How does a small protein hold on to a surface where greasy side chains lie among positively charged arginines? It has to cover the hydrocarbon while leaving the charges with water or a suitable partner. That is the problem posed by our target, the archaeal VapC9 PIN-like domain-containing protein.

Here is the target sequence: MDLIIDACGWTAAVDASVNLDHALLPLVGRPTWLVPEGVREELSAIDLQRRGLLLALLDQRATVVEAPEAGLHPDDHIVDLAVQRRAATLTVDRGLKGRLIQAGCPVIEVVDGHRLRRIDP

And here is our starting design, a 67-residue minibinder: SREEAEDEGDEIVLAFIELVKAGRVDREVYEEFMRRIREVLPEGSPYRNFLEGPIEGIYEDYLEAQQ

A model of the two together, with the target as the first chain:
């Protein structure tokens, strides 16, 4: 199963010191990690304040997916990609989570500051 | 200190990534970097678990790409 990475989900997992590879295994297996172009741009701005570890890890593990059109909101790109690929999405954004569930796509979220939880439609 | 140990762990992972980019990784290098993480961060440390995963995952991806 593919996994889409949202900026807030990635940041939350890192801040919680979650071992994503181990925590994701029972939820989605060993996924192909997809990062929407706009999400990578957002993370790049955040990572300037940290030694670049966040982006370095992501670049080694994930495939960057170009937006289908200029100016597409990252949230819109995420929902579109999730439906297209039938992918799960790592996010903690309550609004995006609702949109994904309504679209029939699973969500992976960081809970209790240390764990991952899968939410199915 | 915890903060210093976490900073050192970050540097170890970043260094491992550079070796992967250069194609200079084998089992001995992988095991050495895992040992270095474990020497710096105590057993049971959530941050240790966080850093071990990427080294393992990146190494597994590297091996797959060699195929």
């Amino acid at each position: 199963m593919d996994l889409i990475i949202d900026a807030c989900g990635w940041t939350a997992a890192v801040d919680a010191s979650v071992n994503l590879d181990h925590a994701l295994l029972p939820l989605v297996g060993r996924p192909t990690w997809l990062v929407p172009e706009g999400v990578r741009e957002e993370l790049s701005a955040i990572d300037l304040q940290r030694r670049g570890l966040l982006l370095a890890l992501l670049d080694q593990r994930a495939t960057v997916v170009e937006a289908p059109e200029a100016g597409l909101h990252p949230d819109d790109h995420i929902v579109d990609l999730a439906v297209q690929r039938r992918a799960a999405t790592l996010t903690v954004d309550r609004g995006l989570k609702g949109r994904l569930i309504q679209a029939g796509c699973p969500v992976i979220e960081v809970v209790d500051g240390h764990r991952l939880r899968r939410i199915d439609p | 200190s915890r903060e210093e140990a976490e900073d050192e762990g970050d540097e170890i992972v970043l260094a491992f990534i550079e070796l992967v980019k250069a194609g200079r990784v084998d089992r001995e290098v992988y095991e050495e970097f895992m040992r270095r993480i474990r020497e710096v961060l105590p057993e049971g440390s959530p941050y240790r678990n966080f850093l071990e995963g990427p080294i393992e995952g990146i190494y597994e991806d590297y091996l797959e790409a060699q195929q």

Every structure is modeled, and every statement about binding is a prediction from those models rather than a measurement.

The binder meets the target with its first and third helices. We compare each candidate with the incumbent, the best design so far, and all replacements are in the binder.

## Candidate 1: Ile17Glu

We begin in the first helix, where Ile17 rests against the target's Ala56 and Gln60. Ile17Glu is predicted to weaken binding. The model finds no convincing placement for the binder, plausibly because a carboxylate is costly to shield from water beside an alanine. We keep the starting design.

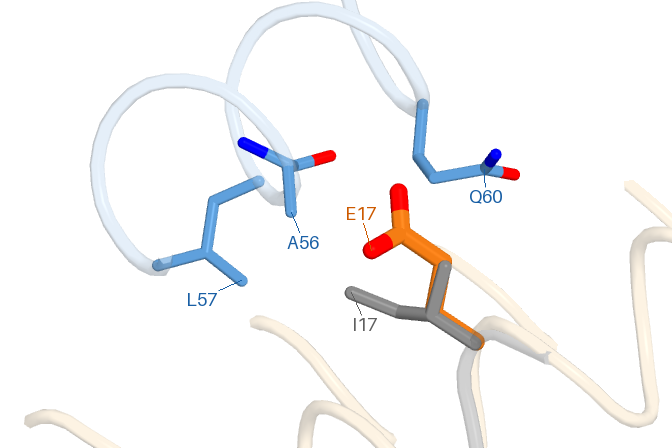
Ile17Glu beside the target's Ala56, Leu57 and Gln60, with the old side chain gray, the new one orange and target residues blue. Only one of the repeated predictions is pictured each time, with dashes for its possible hydrogen bonds; the text goes by what most predictions agree on, which may be fewer bonds.

## Candidate 2: Ile17Tyr+Glu64Tyr

The same isoleucine now becomes aromatic, as does Glu64, a third-helix residue with no steady partner. In this variant, predicted recognition of the target is poorer. Again the complex is uncertain. Tyrosine may be too bulky for the space by the target's Ala56, though either replacement could be responsible.

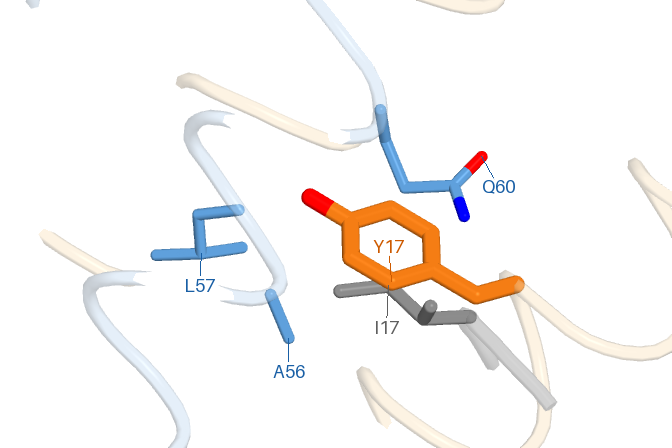
Ile17Tyr near the target's Ala56, Leu57 and Gln60.

## Candidate 3: Leu14Asn

One helical turn before Ile17, Leu14 leans on the target's Leu53. The Leu14Asn variant shows reduced binding in the prediction, with no dependable pose. Asparagine is close to leucine in size, so the likely trouble is chemical: its amide needs hydrogen bonds that a leucine neighbor cannot supply.

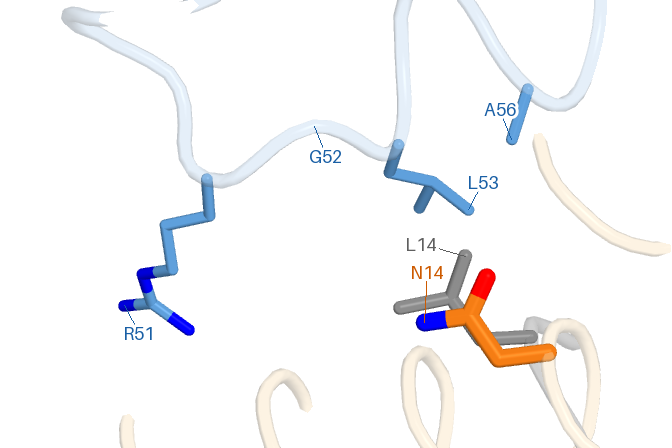
Leu14Asn with the target's Arg51, Gly52, Leu53 and Ala56.

## Candidate 4: Leu51His+Gly53Pro

In the third helix, Leu51 grazes the target's Leu53, while Gly53 lies lightly against its Asn19 and Asp21. The pair is expected to weaken binding, and no reliable complex emerges. Proline can disrupt the middle of a helix, and histidine adds polarity beside a hydrophobic spot; we cannot separate the two.

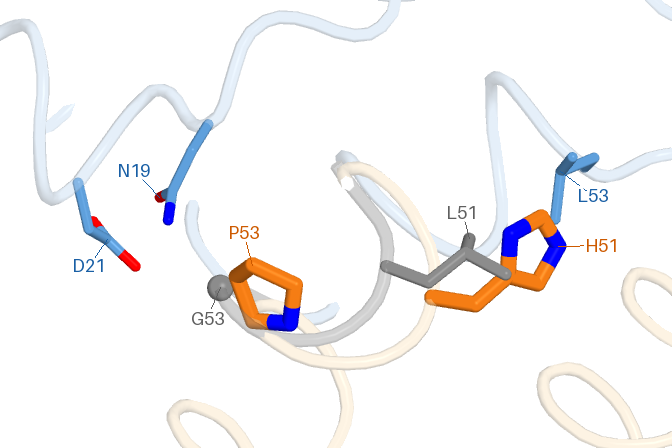
Leu51His+Gly53Pro near the target's Asn19, Asp21 and Leu53.

## Candidate 5: Ile58Phe

Farther along that helix, Ile58 lies against the target's Gln60 and Arg61. With Ile58Phe, modeled recognition stays about the same. The ring meets the same two residues, which suggests room for more hydrocarbon here but little reward for it. The starting design remains the incumbent.

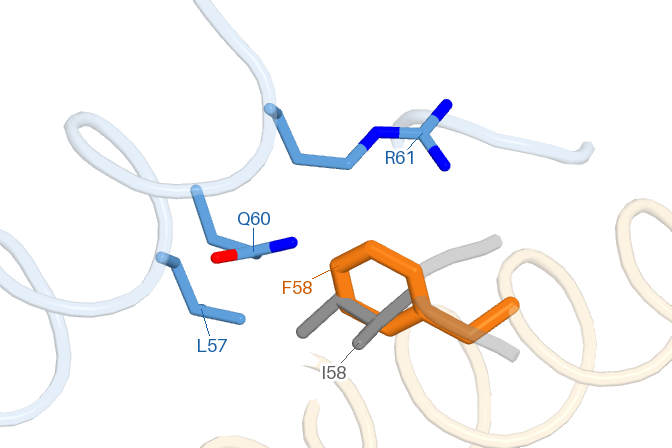
Ile58Phe beside the target's Leu57, Gln60 and Arg61.

## Candidate 6: Asp10Ile+Ile58Val

This candidate shortens Ile58 and also replaces Asp10, which sits against the target's Leu53. The variant shows improved predicted binding and becomes the incumbent.

Both new side chains keep the old partners. The binder's Glu11 now rests on the target's Arg51, Tyr47 reaches its Val14, and a backbone hydrogen bond from Pro46 to its Ser17 appears as one from Asn49 to its Asn19 goes. Covering a leucine with hydrocarbon instead of charge is an appealing explanation, but neither replacement is tested alone.

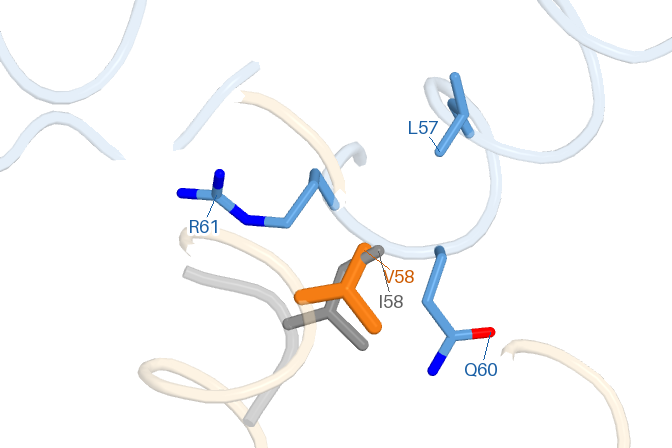
Ile58Val beside the target's Leu57, Gln60 and Arg61.

## Candidate 7: Ile10Leu+Leu51Ile

Now we trade isomers at two positions, both contacting the target's Leu53. The exchange is predicted to weaken binding, and the binder has no trustworthy placement. Since composition is unchanged, the branching of these side chains probably matters, at one position or both.

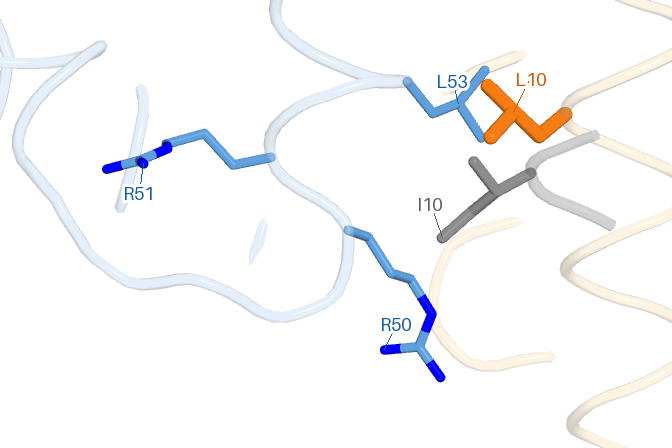
Ile10Leu near the target's Arg50, Arg51 and Leu53.

## Candidate 8: Glu11Arg

Glu11, in the first helix, lies along the target's Arg51 and forms a salt bridge with it. When we reverse that charge, predicted recognition is far better, and we have a new incumbent.

Arg11 settles against the target's Leu53. The binder's Glu6 and Asp7 gain salt bridges to the target's Arg50, and Asp7 also pairs with Arg51. Meanwhile the binder's Val13 and Leu14 leave Leu53, and Ile17 leaves Ala56. The helix seems to reseat itself, giving up one ion pair for a better network.

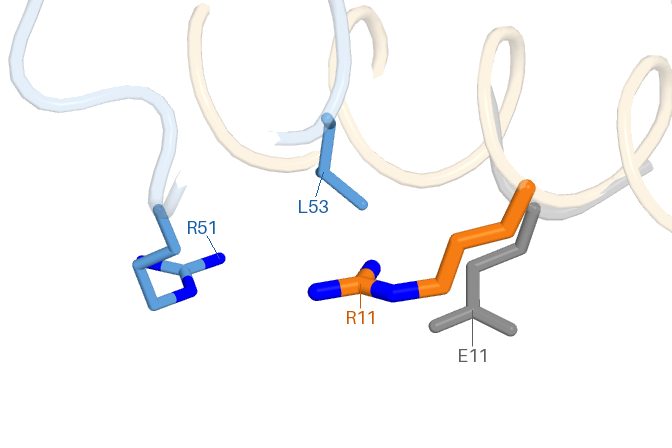
Glu11Arg with the target's Arg51 and Leu53.

## Candidate 9: Gly53Glu+Pro54Tyr

Back in the third helix, Gly53 skims the target's Asn19 and Asp21, and Pro54 sits on its Leu57. This variant shows sharply reduced binding in the model.

Glu53 does contact Asn19, and Tyr54 both touches Leu57 and hydrogen-bonds to its backbone. Elsewhere, though, the binder's Asp7 loses Arg51, Ile10 loses Leu54, and Asn49 loses its backbone bond to Ser17. The larger side chains may pry the binder out of position.

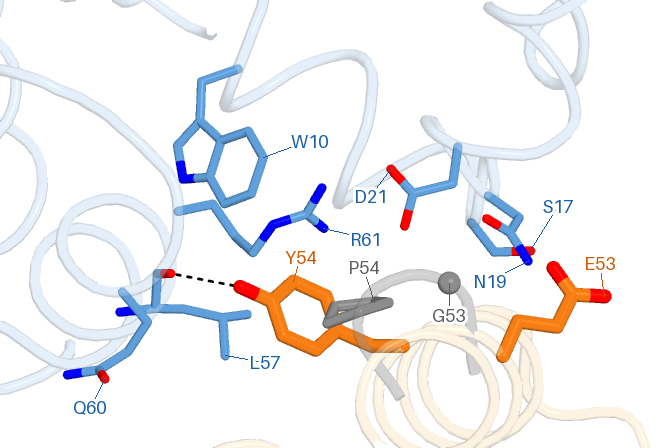
Gly53Glu+Pro54Tyr among the target's Asn19, Asp21, Leu57 and Arg61.

## Candidate 10: Tyr47Leu

Tyr47, in the loop before the third helix, contacts the target's Val14 and Leu54. Tyr47Leu is expected to weaken binding greatly. Leucine only brushes the target's Leu53, and although the first helix picks up some hydrophobic contacts, both its salt bridges to Arg50 disappear. The ring's reach probably helps seat the whole binder.

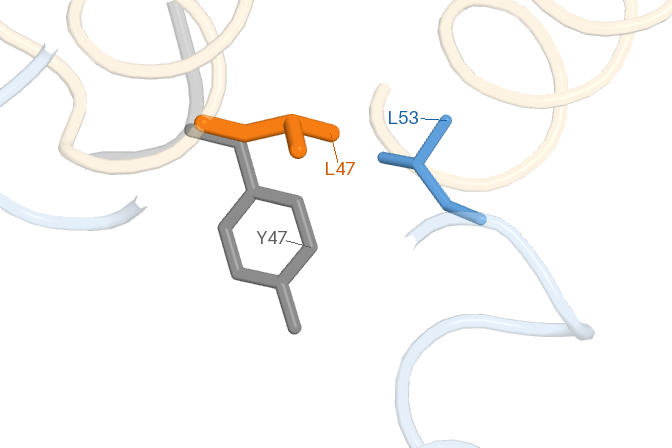
Tyr47Leu near the target's Leu53.

## Candidate 11: Glu6Asp+Asp7Arg

Both of these first-helix acids pair with the target's Arg50, and Asp7 also engages its Arg51 and Leu53. In this variant, computed recognition is far poorer. Asp6 keeps its salt bridge, but Arg7 retains only Leu53, and the binder's Phe50 loses its backbone bond to Ser17. A positive charge facing two arginines is the likelier culprit, though it is not isolated.

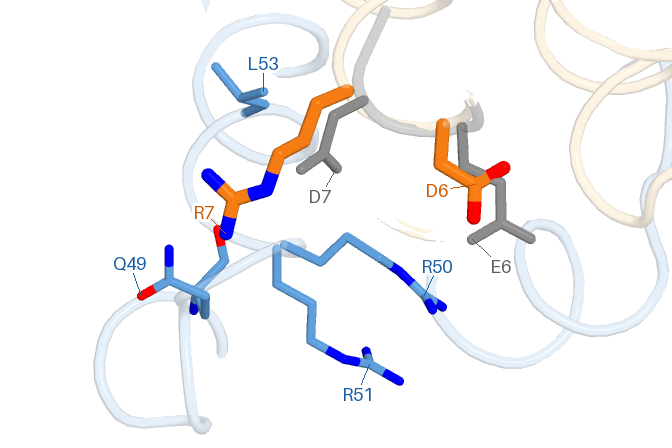
Glu6Asp+Asp7Arg with the target's Arg50, Arg51 and Leu53.

## Candidate 12: Ile10Leu+Glu18Leu

Ile10 now spans the target's Leu53 and Leu54, while Glu18 just reaches its Gln60. The double leucine variant shows greatly reduced predicted binding. Leu10 keeps only Leu53, Leu18 finds no steady partner, and the binder shifts, losing its salt bridges to Arg50. Both candidates carrying Leu10 fall behind, hinting at a preference for isoleucine, but each has a second replacement.

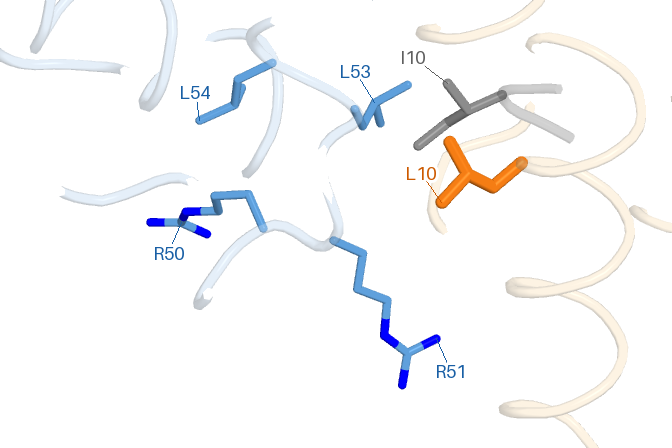
Ile10Leu beside the target's Arg50, Arg51, Leu53 and Leu54.

## Candidate 13: Leu51Ala

In the incumbent, Leu51 makes only glancing contact with the target's Leu57. Trimming it to alanine is predicted to weaken binding severely. Ala51 has no steady partner, and the binder's Phe50 adds a contact with Leu54. These small changes do not explain the result; perhaps Leu51 supports the binder's own fold.

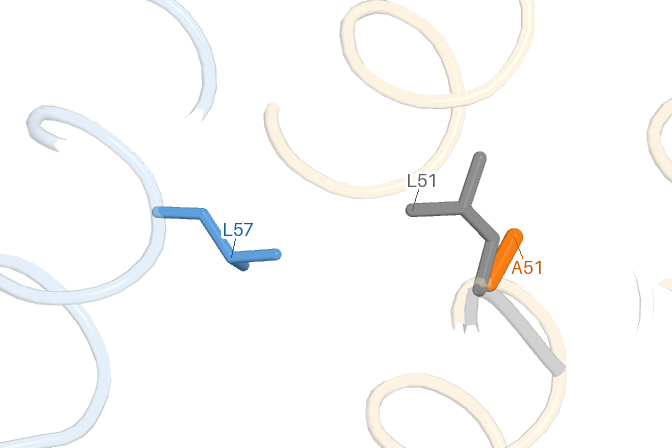
Leu51Ala near the target's Leu57.

## Candidate 14: Pro46Ala+Tyr47Ala

In the loop, Pro46 brushes the target's Ser17, and Tyr47 covers its Val14 and Leu54. With two alanines, predicted recognition is much poorer. Both merely graze Ser17. The binder's Asn49 and Phe50 lose their backbone bonds to that serine, although Asn49 makes a different hydrogen bond there. Losing the ring could suffice, given Tyr47Leu, but losing proline may also loosen the loop.

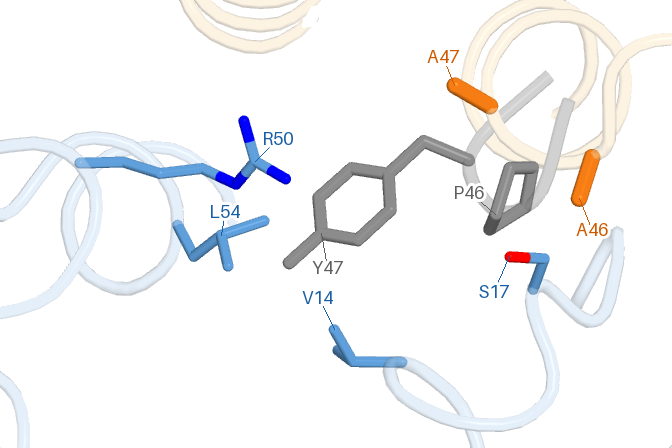
Pro46Ala+Tyr47Ala with the target's Val14, Ser17, Arg50 and Leu54.

## Candidate 15: Asn49Asp+Val58Ile

Asn49, near the start of the third helix, nestles against the target's Ser17 and makes a backbone hydrogen bond with it; Val58 touches the target's Arg61. This variant shows much reduced modeled binding. Ile58 adds Gln60, but Asp49 disengages, Tyr47 leaves the target's Val14, and Phe50 loses Trp10 and its bond to Ser17. A charge may unsettle this closely fitted corner, though Ile58 could contribute.

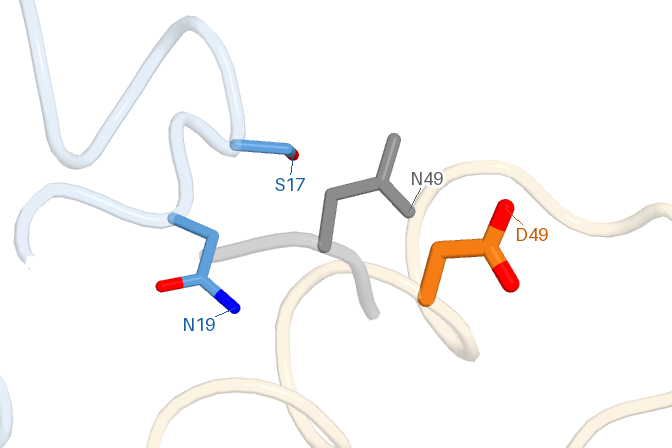
Asn49Asp near the target's Ser17 and Asn19.

## Candidate 16: Val58Asp

Here we change only Val58, the neighbor of the target's Arg61. Val58Asp is predicted to weaken binding drastically. No credible complex forms, despite the chance of a salt bridge. Valine, isoleucine and phenylalanine can all sit here, so the position probably needs hydrocarbon against the arginine's long stem.

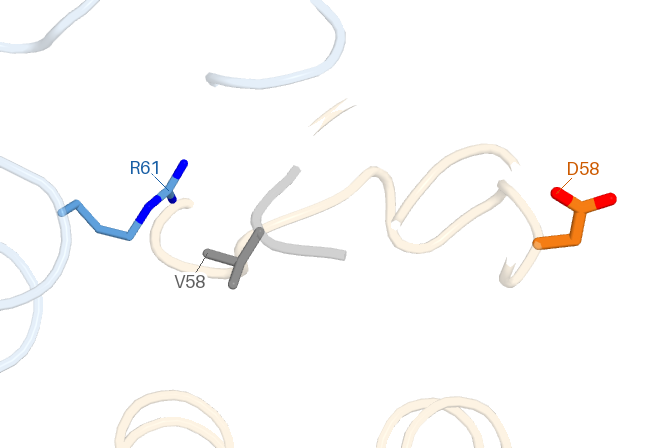
Val58Asp beside the target's Arg61.

## Candidate 17: Arg11Gln+Val58Ile

Arg11 rests on the target's Leu53, and Val58 on its Arg61. In this variant, expected recognition is far poorer. Both new residues keep those partners, yet the binder's Asp7 loses Arg50, and Phe50 gives up its backbone bond to Ser17 while gaining Ala13 and Leu20. Glutamine may not hold the helix as arginine does, but Ile58 also appears in both this setback and candidate 15.

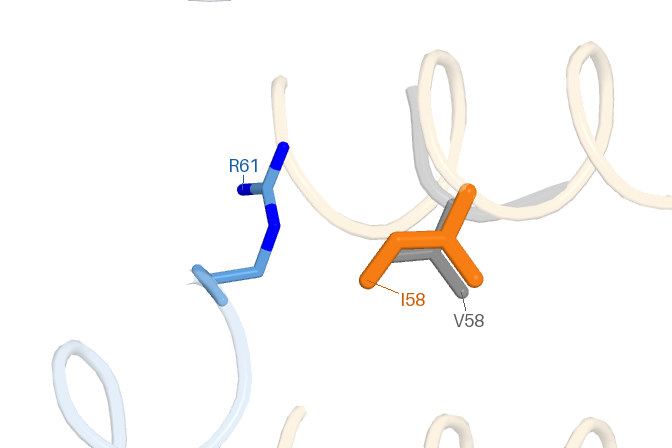
Val58Ile beside the target's Arg61.

## Candidate 18: Ile17Thr+Glu56Arg

Ile17 contacts the target's Gln60, and Glu56, in the third helix, hydrogen-bonds to its Asn19. The variant shows greatly reduced predicted binding, with no well-defined pose. Like glutamate and tyrosine, threonine brings a polar group to position 17, which may be unwelcome. The charge reversal at 56 could matter just as much.

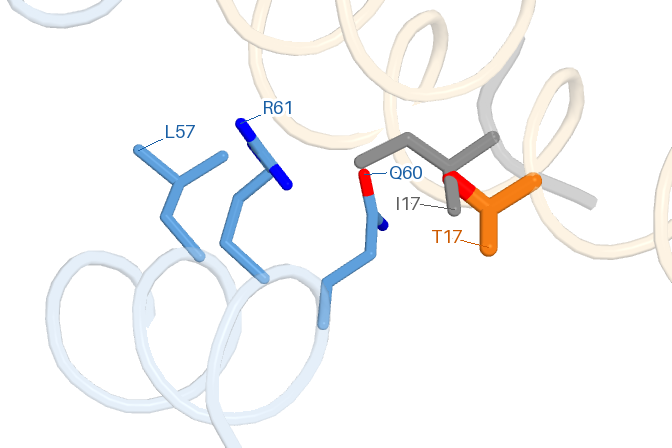
Ile17Thr near the target's Leu57, Gln60 and Arg61.

## Candidate 19: Glu6Pro+Ser45Met

Glu6, early in the first helix, forms a salt bridge with the target's Arg50, and Ser45, in the loop, skims its Ser17. The pair is predicted to strengthen binding, and we carry both forward.

Pro6 and Met45 touch those same partners only lightly, and the binder's Phe50 exchanges the target's Leu57 for Leu54. The contacts offer no clear explanation. Proline is often comfortable at the start of a helix and might stiffen it, but the credit belongs to the pair.

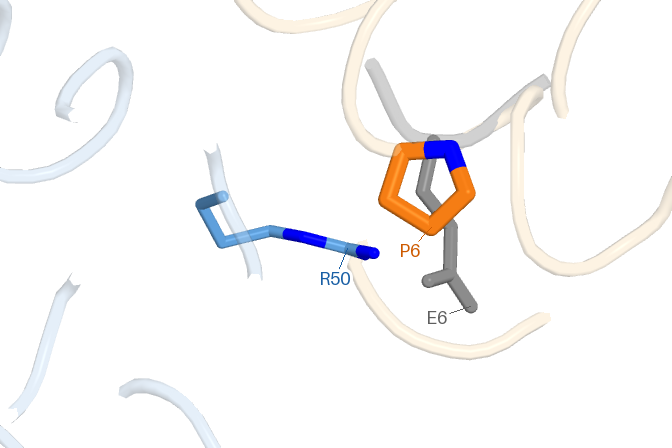
Glu6Pro near the target's Arg50.

## What this target wants

The last incumbent is our best design, carrying Glu6Pro+Asp10Ile+Glu11Arg+Ser45Met+Ile58Val. Its modeled interface is confident, and its predicted binding is far better than at the start.

Its sequence is: SREEAPDEGIRIVLAFIELVKAGRVDREVYEEFMRRIREVLPEGMPYRNFLEGPIEGVYEDYLEAQQ

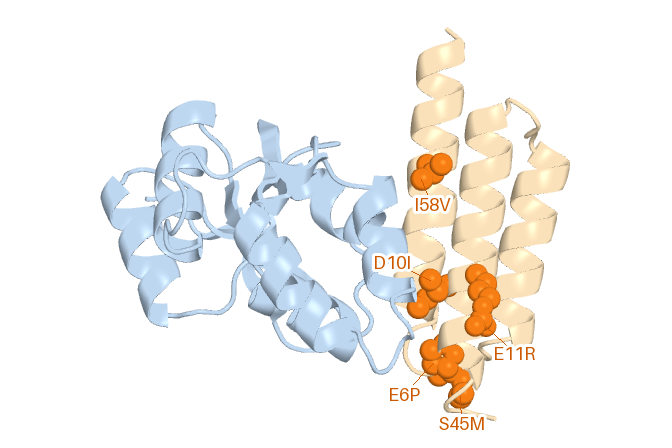
The final complex, with the target pale blue, the binder pale orange and side chains that differ from the start as orange spheres.

The predictions favor a hydrophobic stripe on the binder's first helix: Ile10 on the target's Leu53 and Leu54, Leu14 on Ala56 and Leu57, and Ile17 by Gln60. They also favor aromatics around the loop. The binder's Tyr47 covers the target's Val14, and Phe50, never replaced here, meets Trp10, Val14, Val18 and Leu54. Binder residues 47 to 50 make backbone hydrogen bonds with the target's Ser17. Along the third helix, the models favor keeping Leu51, compact residues at 53 and 54, and a nonpolar side chain such as valine at 58, against the target's Arg61.

Around the edge, the favored design pairs Asp7 with the target's Arg50 and Arg51, and Asp61 and Glu64 with its Arg30. Yet position 11 prefers arginine, lying on the target's Leu53 despite the like charge of Arg51 nearby, and the best design does without an acid at 6.

What the predictions discourage is polarity at 14 or 17, an acid at 58, smaller side chains at 47 or 51 and, less certainly, a positive charge at 7 or an acid at 49. A nearby arginine is not reason enough to add an acid: on this target, the models favor charges that fit around the hydrophobic contacts.